Student: A tyrosine stands out from one helix of this target, a DUF4351 domain-containing protein from Nocardia, and a minibinder is modelled against it.

The target sequence is MIDDLRALLSGPDGKVEFQAAMTYVMTVGDTAEADLVPVIDQLGPPAKEIFVTTAERLRAEGEARGEARGEARGEARGEARGEARGRAEALIELLTLKFAPLPTHITETVHSGTTEQVHTWTARILTATTLDEIFT

The starting binder is SRSPEYRLRLIRFALRGIDEGERRADRVPPSNLRPPAEAMLQLYEHASGGREPPVRLAPGPFASDAALVAEVKRVLRELKRHFARLLREVEAA

The predicted pose of the binder on its target:
């Protein structure tokens, strides 16, 4: 393996051919990433650059594919986030109607609030006379 | 330009890699199945002096992960035949 990789790296289009070989070894090869590191170190800096770049590309592709599958499975989570955002936006509207103009830190506080906090703050609007009474 | 020795080394690397890939493709995460097939297609293009690869990887979508694995194995099997032919051509030269 190392002799073949060294020869590819030194070839006339060596970086391209080495990149393809490295992609293949890192995906279907029997060698774990941790066991490849000593081999790459022996081959030197150009090989290390290609190894790191290849690992990053493969990780990004795995994340992109996992996200696509997760979207189908995560519909309930996405609906929960949408509901939380909607509640925060409704609270900001009510605060604006009653206490306009709102300081920027209030908007940030509302967006950072938990579901329970936002619910509590919304209930307090009915009786509060100041913004401070809501967020205490 | 590529010497016959370099081309033979590249072809032999590809043939060994294909045998390993056929055995291991069903153990590879699905997100990592297209890159090795594309890598072997690229290695064929280089080893052949720029010939278009004689087989293509289907673009998808695939009905299942098993269908993707089967397609990758098909491409590797086809490429094995073409690399073996190319090996004989370079050895005869």
């Amino acid at each position: 393996m190392i002799d073949d990789l060294r020869a590819l790296l030194s070839g006339p289009d060596g970086k391209v051919e080495f990149q393809a070989a490295m992609t293949y070894v890192m995906t279907v090869g029997d060698t774990a990433e941790a066991d490849l590191v000593p081999v790459i170190d022996q081959l030197g800096p150009p090989a290390k650059e290609i190894f790191v770049t290849t690992a990053e590309r493969l990780r990004a592709e795995g994340e992109a594919r996992g996200e696509a599958r997760g979207e189908a499975r995560g519909e309930a989570r996405g609906e929960a986030r949408g509901e939380a955002r909607g509640r925060a936006e409704a609270l900001i509207e009510l605060l604006t109607l009653k206490f306009a103009p709102l300081p920027t830190h209030i908007t940030e506080t509302v967006h950072s609030g938990t579901t329970e906090q936002v619910h509590t703050w919304t209930a307090r609007i009915l009786t509060a006379t100041t913004l401070d009474e809501i967020f205490t | 330009s590529r010497s016959p020795e370099y081309r033979l080394r590249l072809i032999r690397f590809a043939l060994r890699g294909i045998d390993e890939g056929e055995r291991r493709a069903d153990r590879v995460p699905p997100s990592n199945l297209r890159p090795p097939a594309e890598a072997m297609l690229q290695l064929y293009e280089h080893a052949s002096g720029g010939r278009e690869p004689p087989v293509r990887l289907a673009p998808g979508p695939f009905a299942s992960d098993a269908a993707l694995v089967a397609e990758v194995k098909r491409v590797l099997r086809e490429l094995k035949r073409h690399f073996a032919r190319l090996l004989r051509e370079v050895e005869a030269a």

How do the two meet?

Tutor: That tyrosine, the target's Tyr24, faces the binder's first two helices. It belongs to a largely nonpolar patch, flanked by the target's acidic Asp4, Glu17 and Asp30. All structures and binding changes here come from computer prediction, with no laboratory measurement. Mutations are made in the binder, and are kept only when they improve on the working design, the best so far.

Student: Were the binder to carry Leu10 to Ile and Pro36 to Gly, how would it fare against the starting design?

Tutor: Likely better, so this becomes the working design. On the first helix, Ile10 touches target Glu17, where leucine touched Leu8. On the second, Gly36 gives up most of proline's packing against target Tyr24, Thr27 and Val28. Binder Asn32 gains a hydrogen bond to the backbone of target Thr27, and binder Ala39 reaches Tyr24. Removing the proline ring may let the helix settle, though either mutation could be responsible.

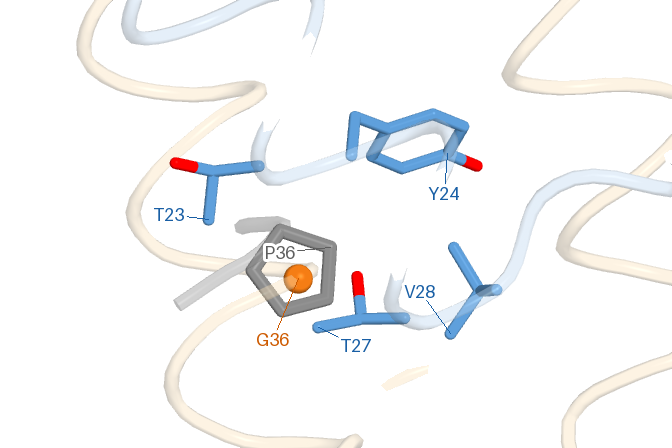
Pro36 to Gly beside target Thr23, Tyr24, Thr27 and Val28, with the old side chain gray, the new residue orange and the target blue. In every panel, a dashed line is a polar contact in that particular model; the text goes by what most predictions agree on, which may be fewer bonds.

Student: Do Gly17 to Gln and Leu76 to Phe weaken or strengthen the association?

Tutor: They are predicted to strengthen it, and both join the working design. Gln17 keeps glycine's backbone hydrogen bond to target Tyr24 and adds side-chain packing. On the third helix, Leu76 only grazed that tyrosine, whereas Phe76 rests against it and target Val28. Enclosing the ring more fully plausibly helps, but the credit cannot be divided.

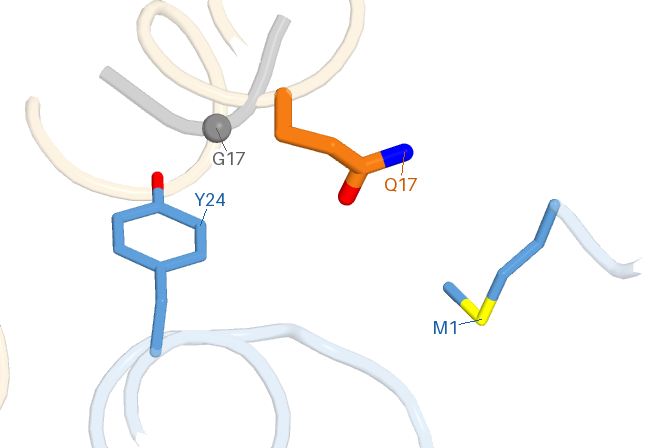
Gly17 to Gln with target Met1 and Tyr24.

Student: Can Tyr6 to Thr with Phe76 to Tyr out-bind the working design?

Tutor: No, it is predicted to fall far short. Tyr6, on the first helix, lay across target Leu8, Gly11, Pro12 and Glu17, hydrogen bonding to Glu17 and the Leu8 backbone. The short threonine touches only target Ala7. Tyr76 keeps target Tyr24 but loses Val28.

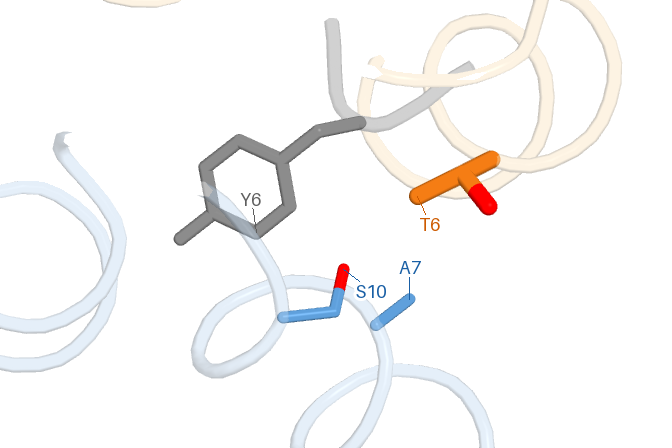
Tyr6 to Thr near target Ala7 and Ser10, with the old binder laid onto the new pose.

Student: How would Glu20 to Met with Phe76 to Val fare?

Tutor: Likely far worse. Met20, on the first helix, removes a charge repulsion with target Asp30 and packs against it and Gly29. Val76, however, has no lasting target contact, so the lost aromatic packing may outweigh any relief.

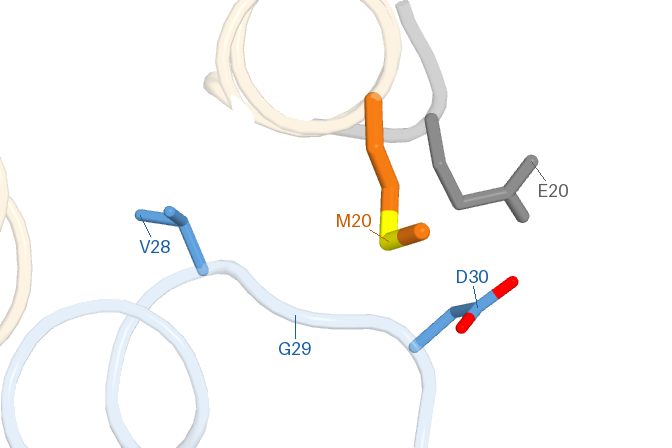
Glu20 to Met beside target Val28, Gly29 and Asp30.

Student: Do Gln17 to Leu and Asn32 to Val weaken or strengthen binding?

Tutor: They weaken it greatly in the model. Leu17 keeps glutamine's contacts with target Tyr24. Val32 still touches target Thr27, but has no amide to hydrogen bond with its backbone. That may matter, as may binder Phe13 shifting off target Ala21 and Val25.

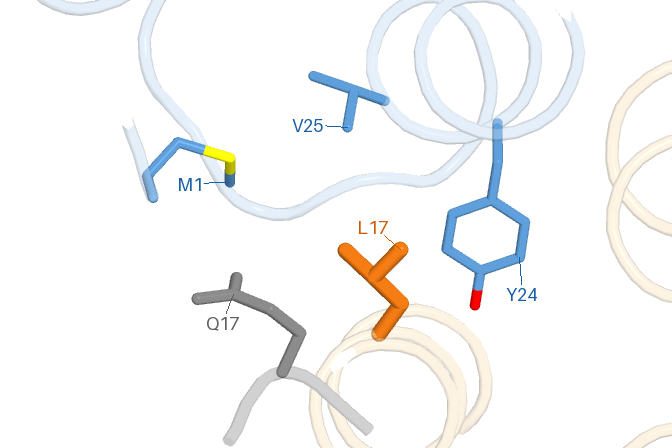
Gln17 to Leu with target Met1, Tyr24 and Val25.

Student: Can Tyr6 to His with Leu33 to Phe beat the working design?

Tutor: No, its predicted binding is much weaker. His6 preserves the hydrogen bond to target Glu17 but loses Leu8, Gly11 and Pro12, suggesting that tyrosine's reach matters too. Phe33, on the second helix, only brushes target Val28, as leucine did.

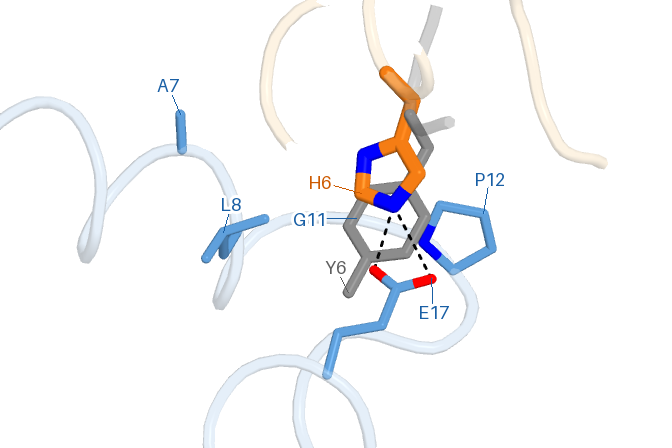
Tyr6 to His among target Ala7, Leu8, Gly11, Pro12 and Glu17.

Student: Were the binder to carry Ile18 to Tyr and Leu43 to Tyr, how would it do?

Tutor: Likely far worse, and the model cannot place it reliably. Ile18 hardly reached target Tyr24, while Leu43, on the second helix, packed against target Glu17 and Ala20. Larger rings might crowd these spots, but there are no trustworthy new contacts to check.

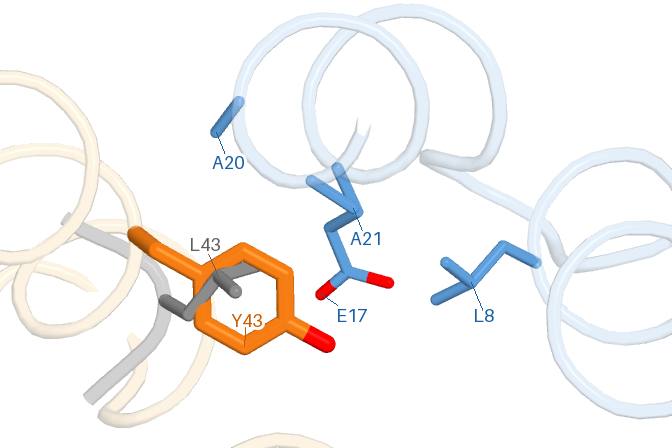
Leu43 to Tyr with target Leu8, Glu17, Ala20 and Ala21.

Student: What do Val28 to Trp and Ser31 to Gln do to the association?

Tutor: They are expected to weaken it sharply, leaving the binding arrangement uncertain. The binder's Val28, in a loop, lay against the target's own Val28, and Ser31 skimmed target Arg65. Tryptophan may be too bulky for that valine pairing.

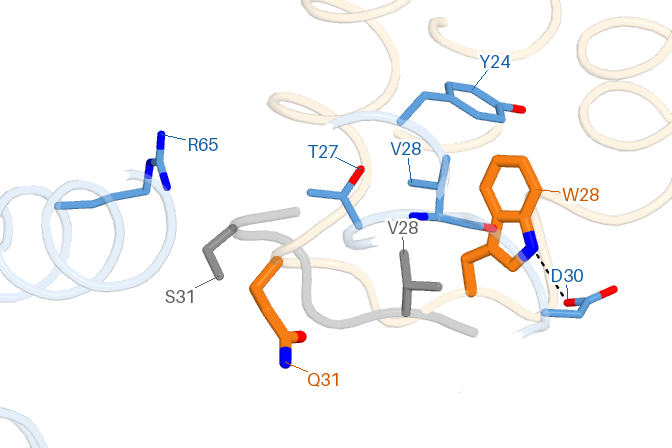
Val28 to Trp and Ser31 to Gln near target Tyr24, Thr27, Val28, Asp30 and Arg65.

Student: Can Arg16 to His with Leu68 to Gln out-bind the working design?

Tutor: No, the prediction is about a tie, so neither is kept. On the first helix, His16 replaces arginine's salt bridge to target Asp4 with a hydrogen bond, which may be enough. Position 68 has no consistent target contact with either residue.

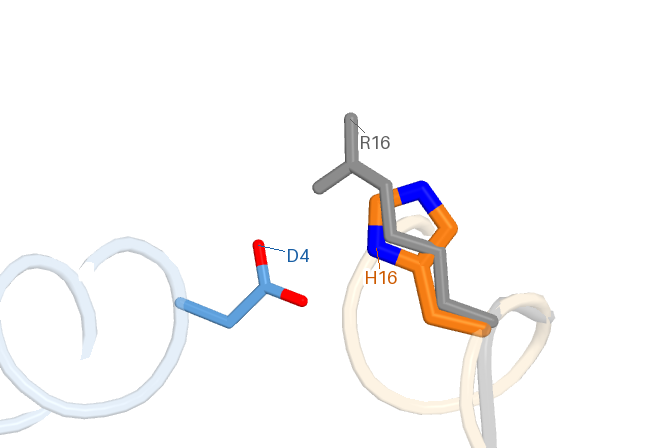
Arg16 to His beside target Asp4.

Student: How would Arg16 to Phe with Phe76 to Ser compare?

Tutor: Likely far worse. Phe16 cannot hydrogen bond to target Asp4 and loses touch with it, while the small, polar Ser76 leaves target Tyr24 and Val28. A new salt bridge from binder Arg9 to Asp4 apparently cannot compensate.

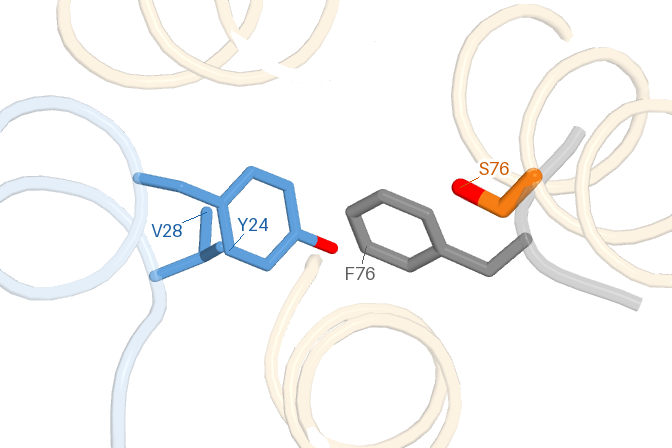
Phe76 to Ser with target Tyr24 and Val28.

Student: Do Phe13 to Leu and Gly36 to Phe loosen or tighten binding?

Tutor: They loosen it considerably, by prediction. Phe13, on the first helix, spanned target Asp4, Leu8, Ala21 and Val25, and leucine keeps only Asp4. Phe36 gains packing on target Tyr24, Thr27 and Val28, yet binder Tyr6 loses some of its hold. The added ring may displace the binder.

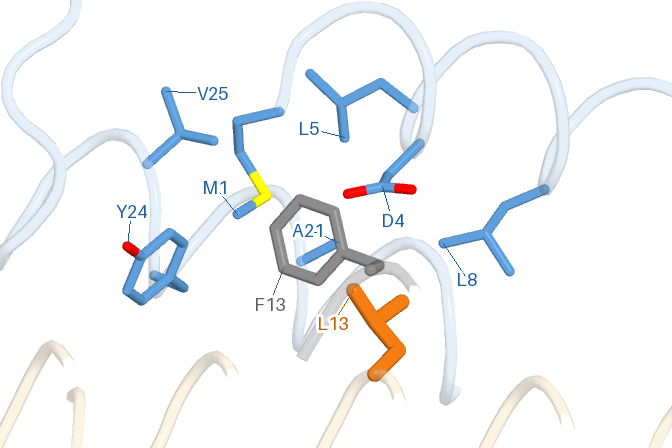
Phe13 to Leu among target Asp4, Leu8, Ala21, Tyr24 and Val25.

Student: Can Phe13 to His with Met40 to Leu outdo the working design?

Tutor: No, it falls far short in the model. His13 also keeps only target Asp4, and its polar ring probably suits the nonpolar patch poorly. Leu40, on the second helix, touches target Tyr24 as methionine did, so position 13 is the likelier cause.

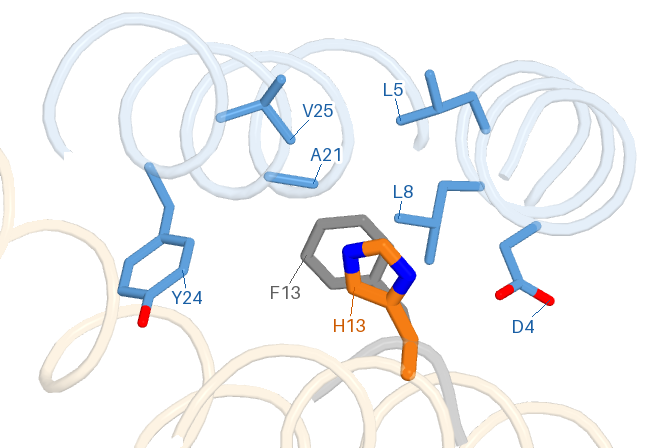
Phe13 to His among target Asp4, Leu8, Ala21, Tyr24 and Val25.

Student: Were the binder to carry Ala39 to Tyr and Met40 to Ile, how would it fare?

Tutor: Likely far worse, with no dependable placement. Ala39 nestled against target Ala20, Thr23 and Tyr24, where a tyrosine probably lacks room. Swapping flexible Met40 for branched isoleucine beside Tyr24 could also contribute.

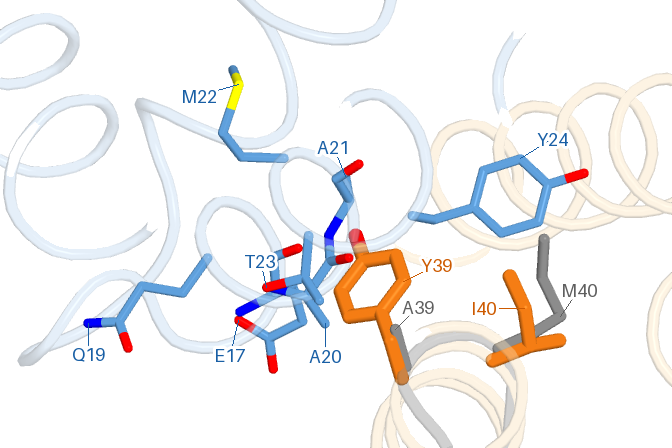
Ala39 to Tyr and Met40 to Ile, laid onto the earlier pose, near target Ala20, Thr23 and Tyr24.

Student: Do Arg2 to Ser and Phe13 to Glu weaken or strengthen the association?

Tutor: The model has them weakening it severely. Arg2, in the opening loop, packed on target Pro12 and formed a salt bridge with Glu17, while serine merely grazes Pro12. Glu13 gives up the nonpolar packing and puts a negative charge near target Asp4, which should repel it.

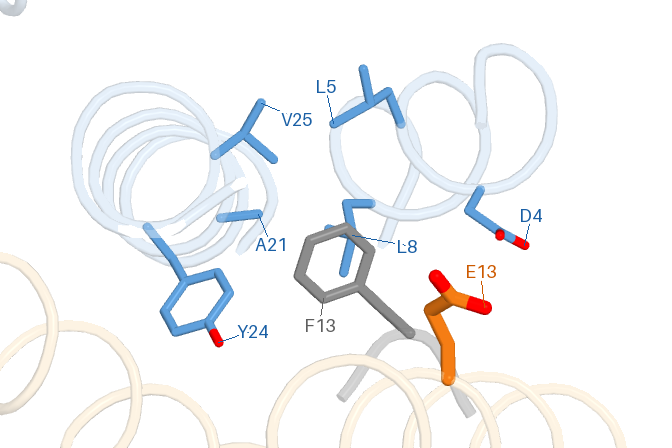
Phe13 to Glu among target Asp4, Leu8, Ala21, Tyr24 and Val25.

Student: Can Val28 to Thr with Gln42 to Trp bind more tightly than the working design?

Tutor: No, it is predicted to do much worse, and its position is unresolved. Threonine brings a hydroxyl to a nonpolar contact with target Val28. Gln42, on the second helix, lightly touched target Val16 and Ala20, and tryptophan may crowd them. Neither explanation can be confirmed.

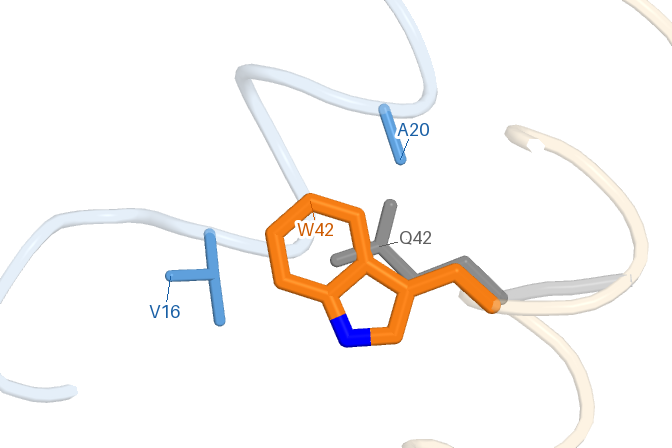
Gln42 to Trp, laid onto the earlier pose, beside target Val16 and Ala20.

Student: How would Arg2 to Asn with Gly36 to Ile fare?

Tutor: Likely far worse, without a convincing bound arrangement. Asparagine lacks the charge for a salt bridge with target Glu17. Isoleucine adds bulk where glycine lay beside target Tyr24, Thr27 and Val28, which may prevent a close approach.

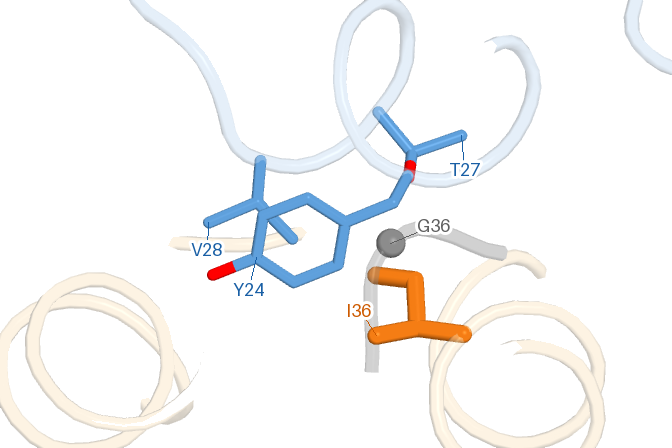
Gly36 to Ile near target Tyr24, Thr27 and Val28.

Student: Do Arg2 to Lys and Phe76 to Tyr weaken or strengthen binding?

Tutor: They weaken it in the prediction, though less drastically. Lys2 keeps the salt bridge to target Glu17 but leaves Pro12. Tyr76 again misses target Val28, perhaps because its hydroxyl fits poorly there. Binder Asn32 and His46 also lose hydrogen bonds, to target Thr27 and Glu17 respectively.

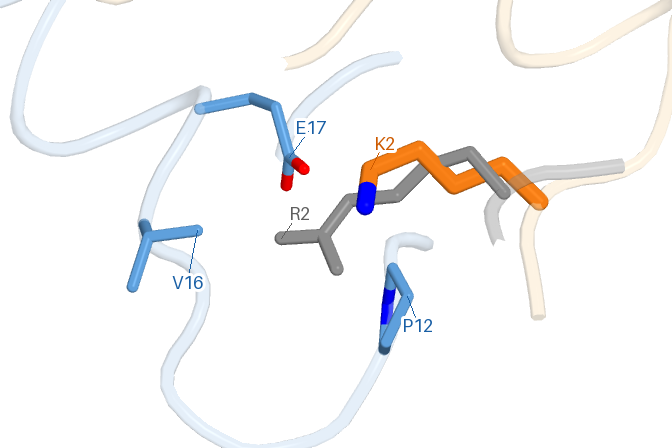
Arg2 to Lys with target Pro12, Val16 and Glu17.

Student: Can Arg16 to Ile with Glu20 to Ser out-bind the working design?

Tutor: No, it is expected to fall short. Ser20 trades repulsion from target Asp30 for a hydrogen bond, which looks favorable. But Ile16 loses target Asp4, and although binder Arg9 pairs with that aspartate, position 16 seems to need its own polar contact.

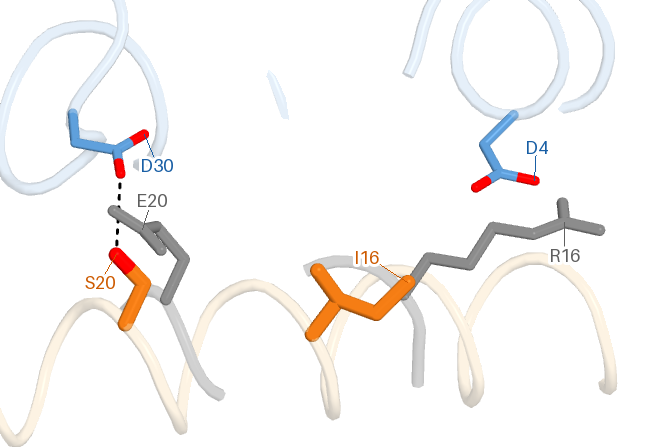
Glu20 to Ser and Arg16 to Ile with target Asp4 and Asp30.

Student: Were the binder to carry Gly21 to Leu and Phe76 to Tyr, how would it fare?

Tutor: Likely far worse, and no reliable complex emerges. The backbone of Gly21, on the first helix, hydrogen bonded to target Tyr24, an approach leucine could obstruct. Other designs with Tyr76 still held a pose, which casts suspicion on Leu21.

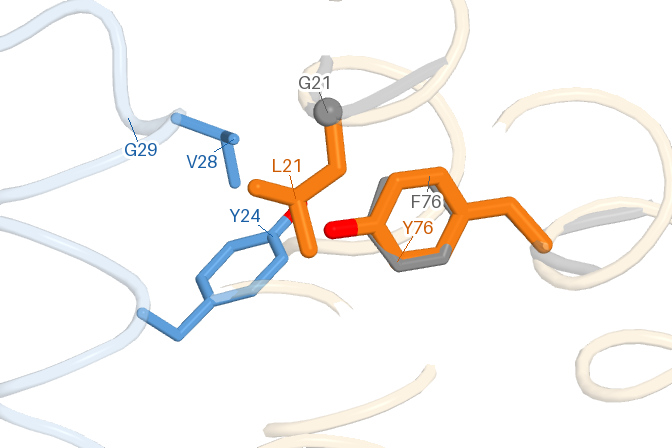
Gly21 to Leu and Phe76 to Tyr, laid onto the earlier pose, near target Tyr24, Val28 and Gly29.

Student: Which design comes out best overall?

Tutor: The one carrying Leu10 to Ile, Gly17 to Gln, Pro36 to Gly and Leu76 to Phe. Its interface is confidently modelled, and its predicted binding is far better than the starting design's.

Its sequence is SRSPEYRLRIIRFALRQIDEGERRADRVPPSNLRPGAEAMLQLYEHASGGREPPVRLAPGPFASDAALVAEVKRVFRELKRHFARLLREVEAA

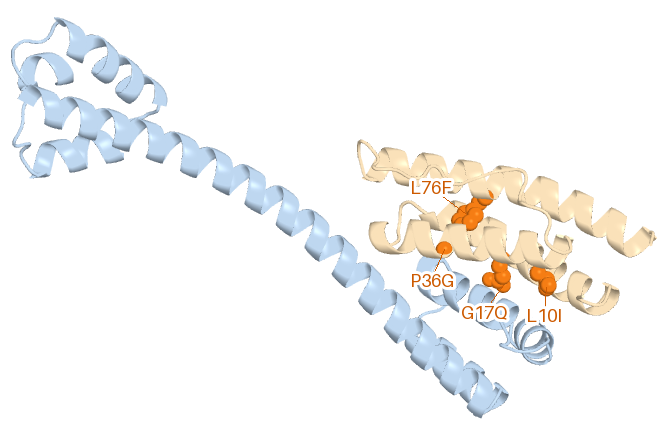
The final complex, with the target pale blue, the binder pale orange and the side chains that differ from the start as orange spheres.

Student: So what does this target want from a binder?

Tutor: Since the mutations come in pairs, each preference is an inference. The predictions favor enclosing target Tyr24 with the binder's Gln17, Met40 and Phe76, while positions 21, 36 and 39 stay small. They favor Phe13 across target Leu8, Ala21 and Val25, and modest nonpolar side chains at binder positions 10, 28 and 43.

Around that core, they favor Tyr6 and Arg2 reaching target Pro12 and Glu17, arginine or histidine at 16 for target Asp4, and Asn32 bonding to the backbone of target Thr27. They argue against bulk where the helices approach closely, smaller or more polar replacements for the binder's Phe13 and Phe76, shortening Tyr6, and placing a negative charge beside target Asp4.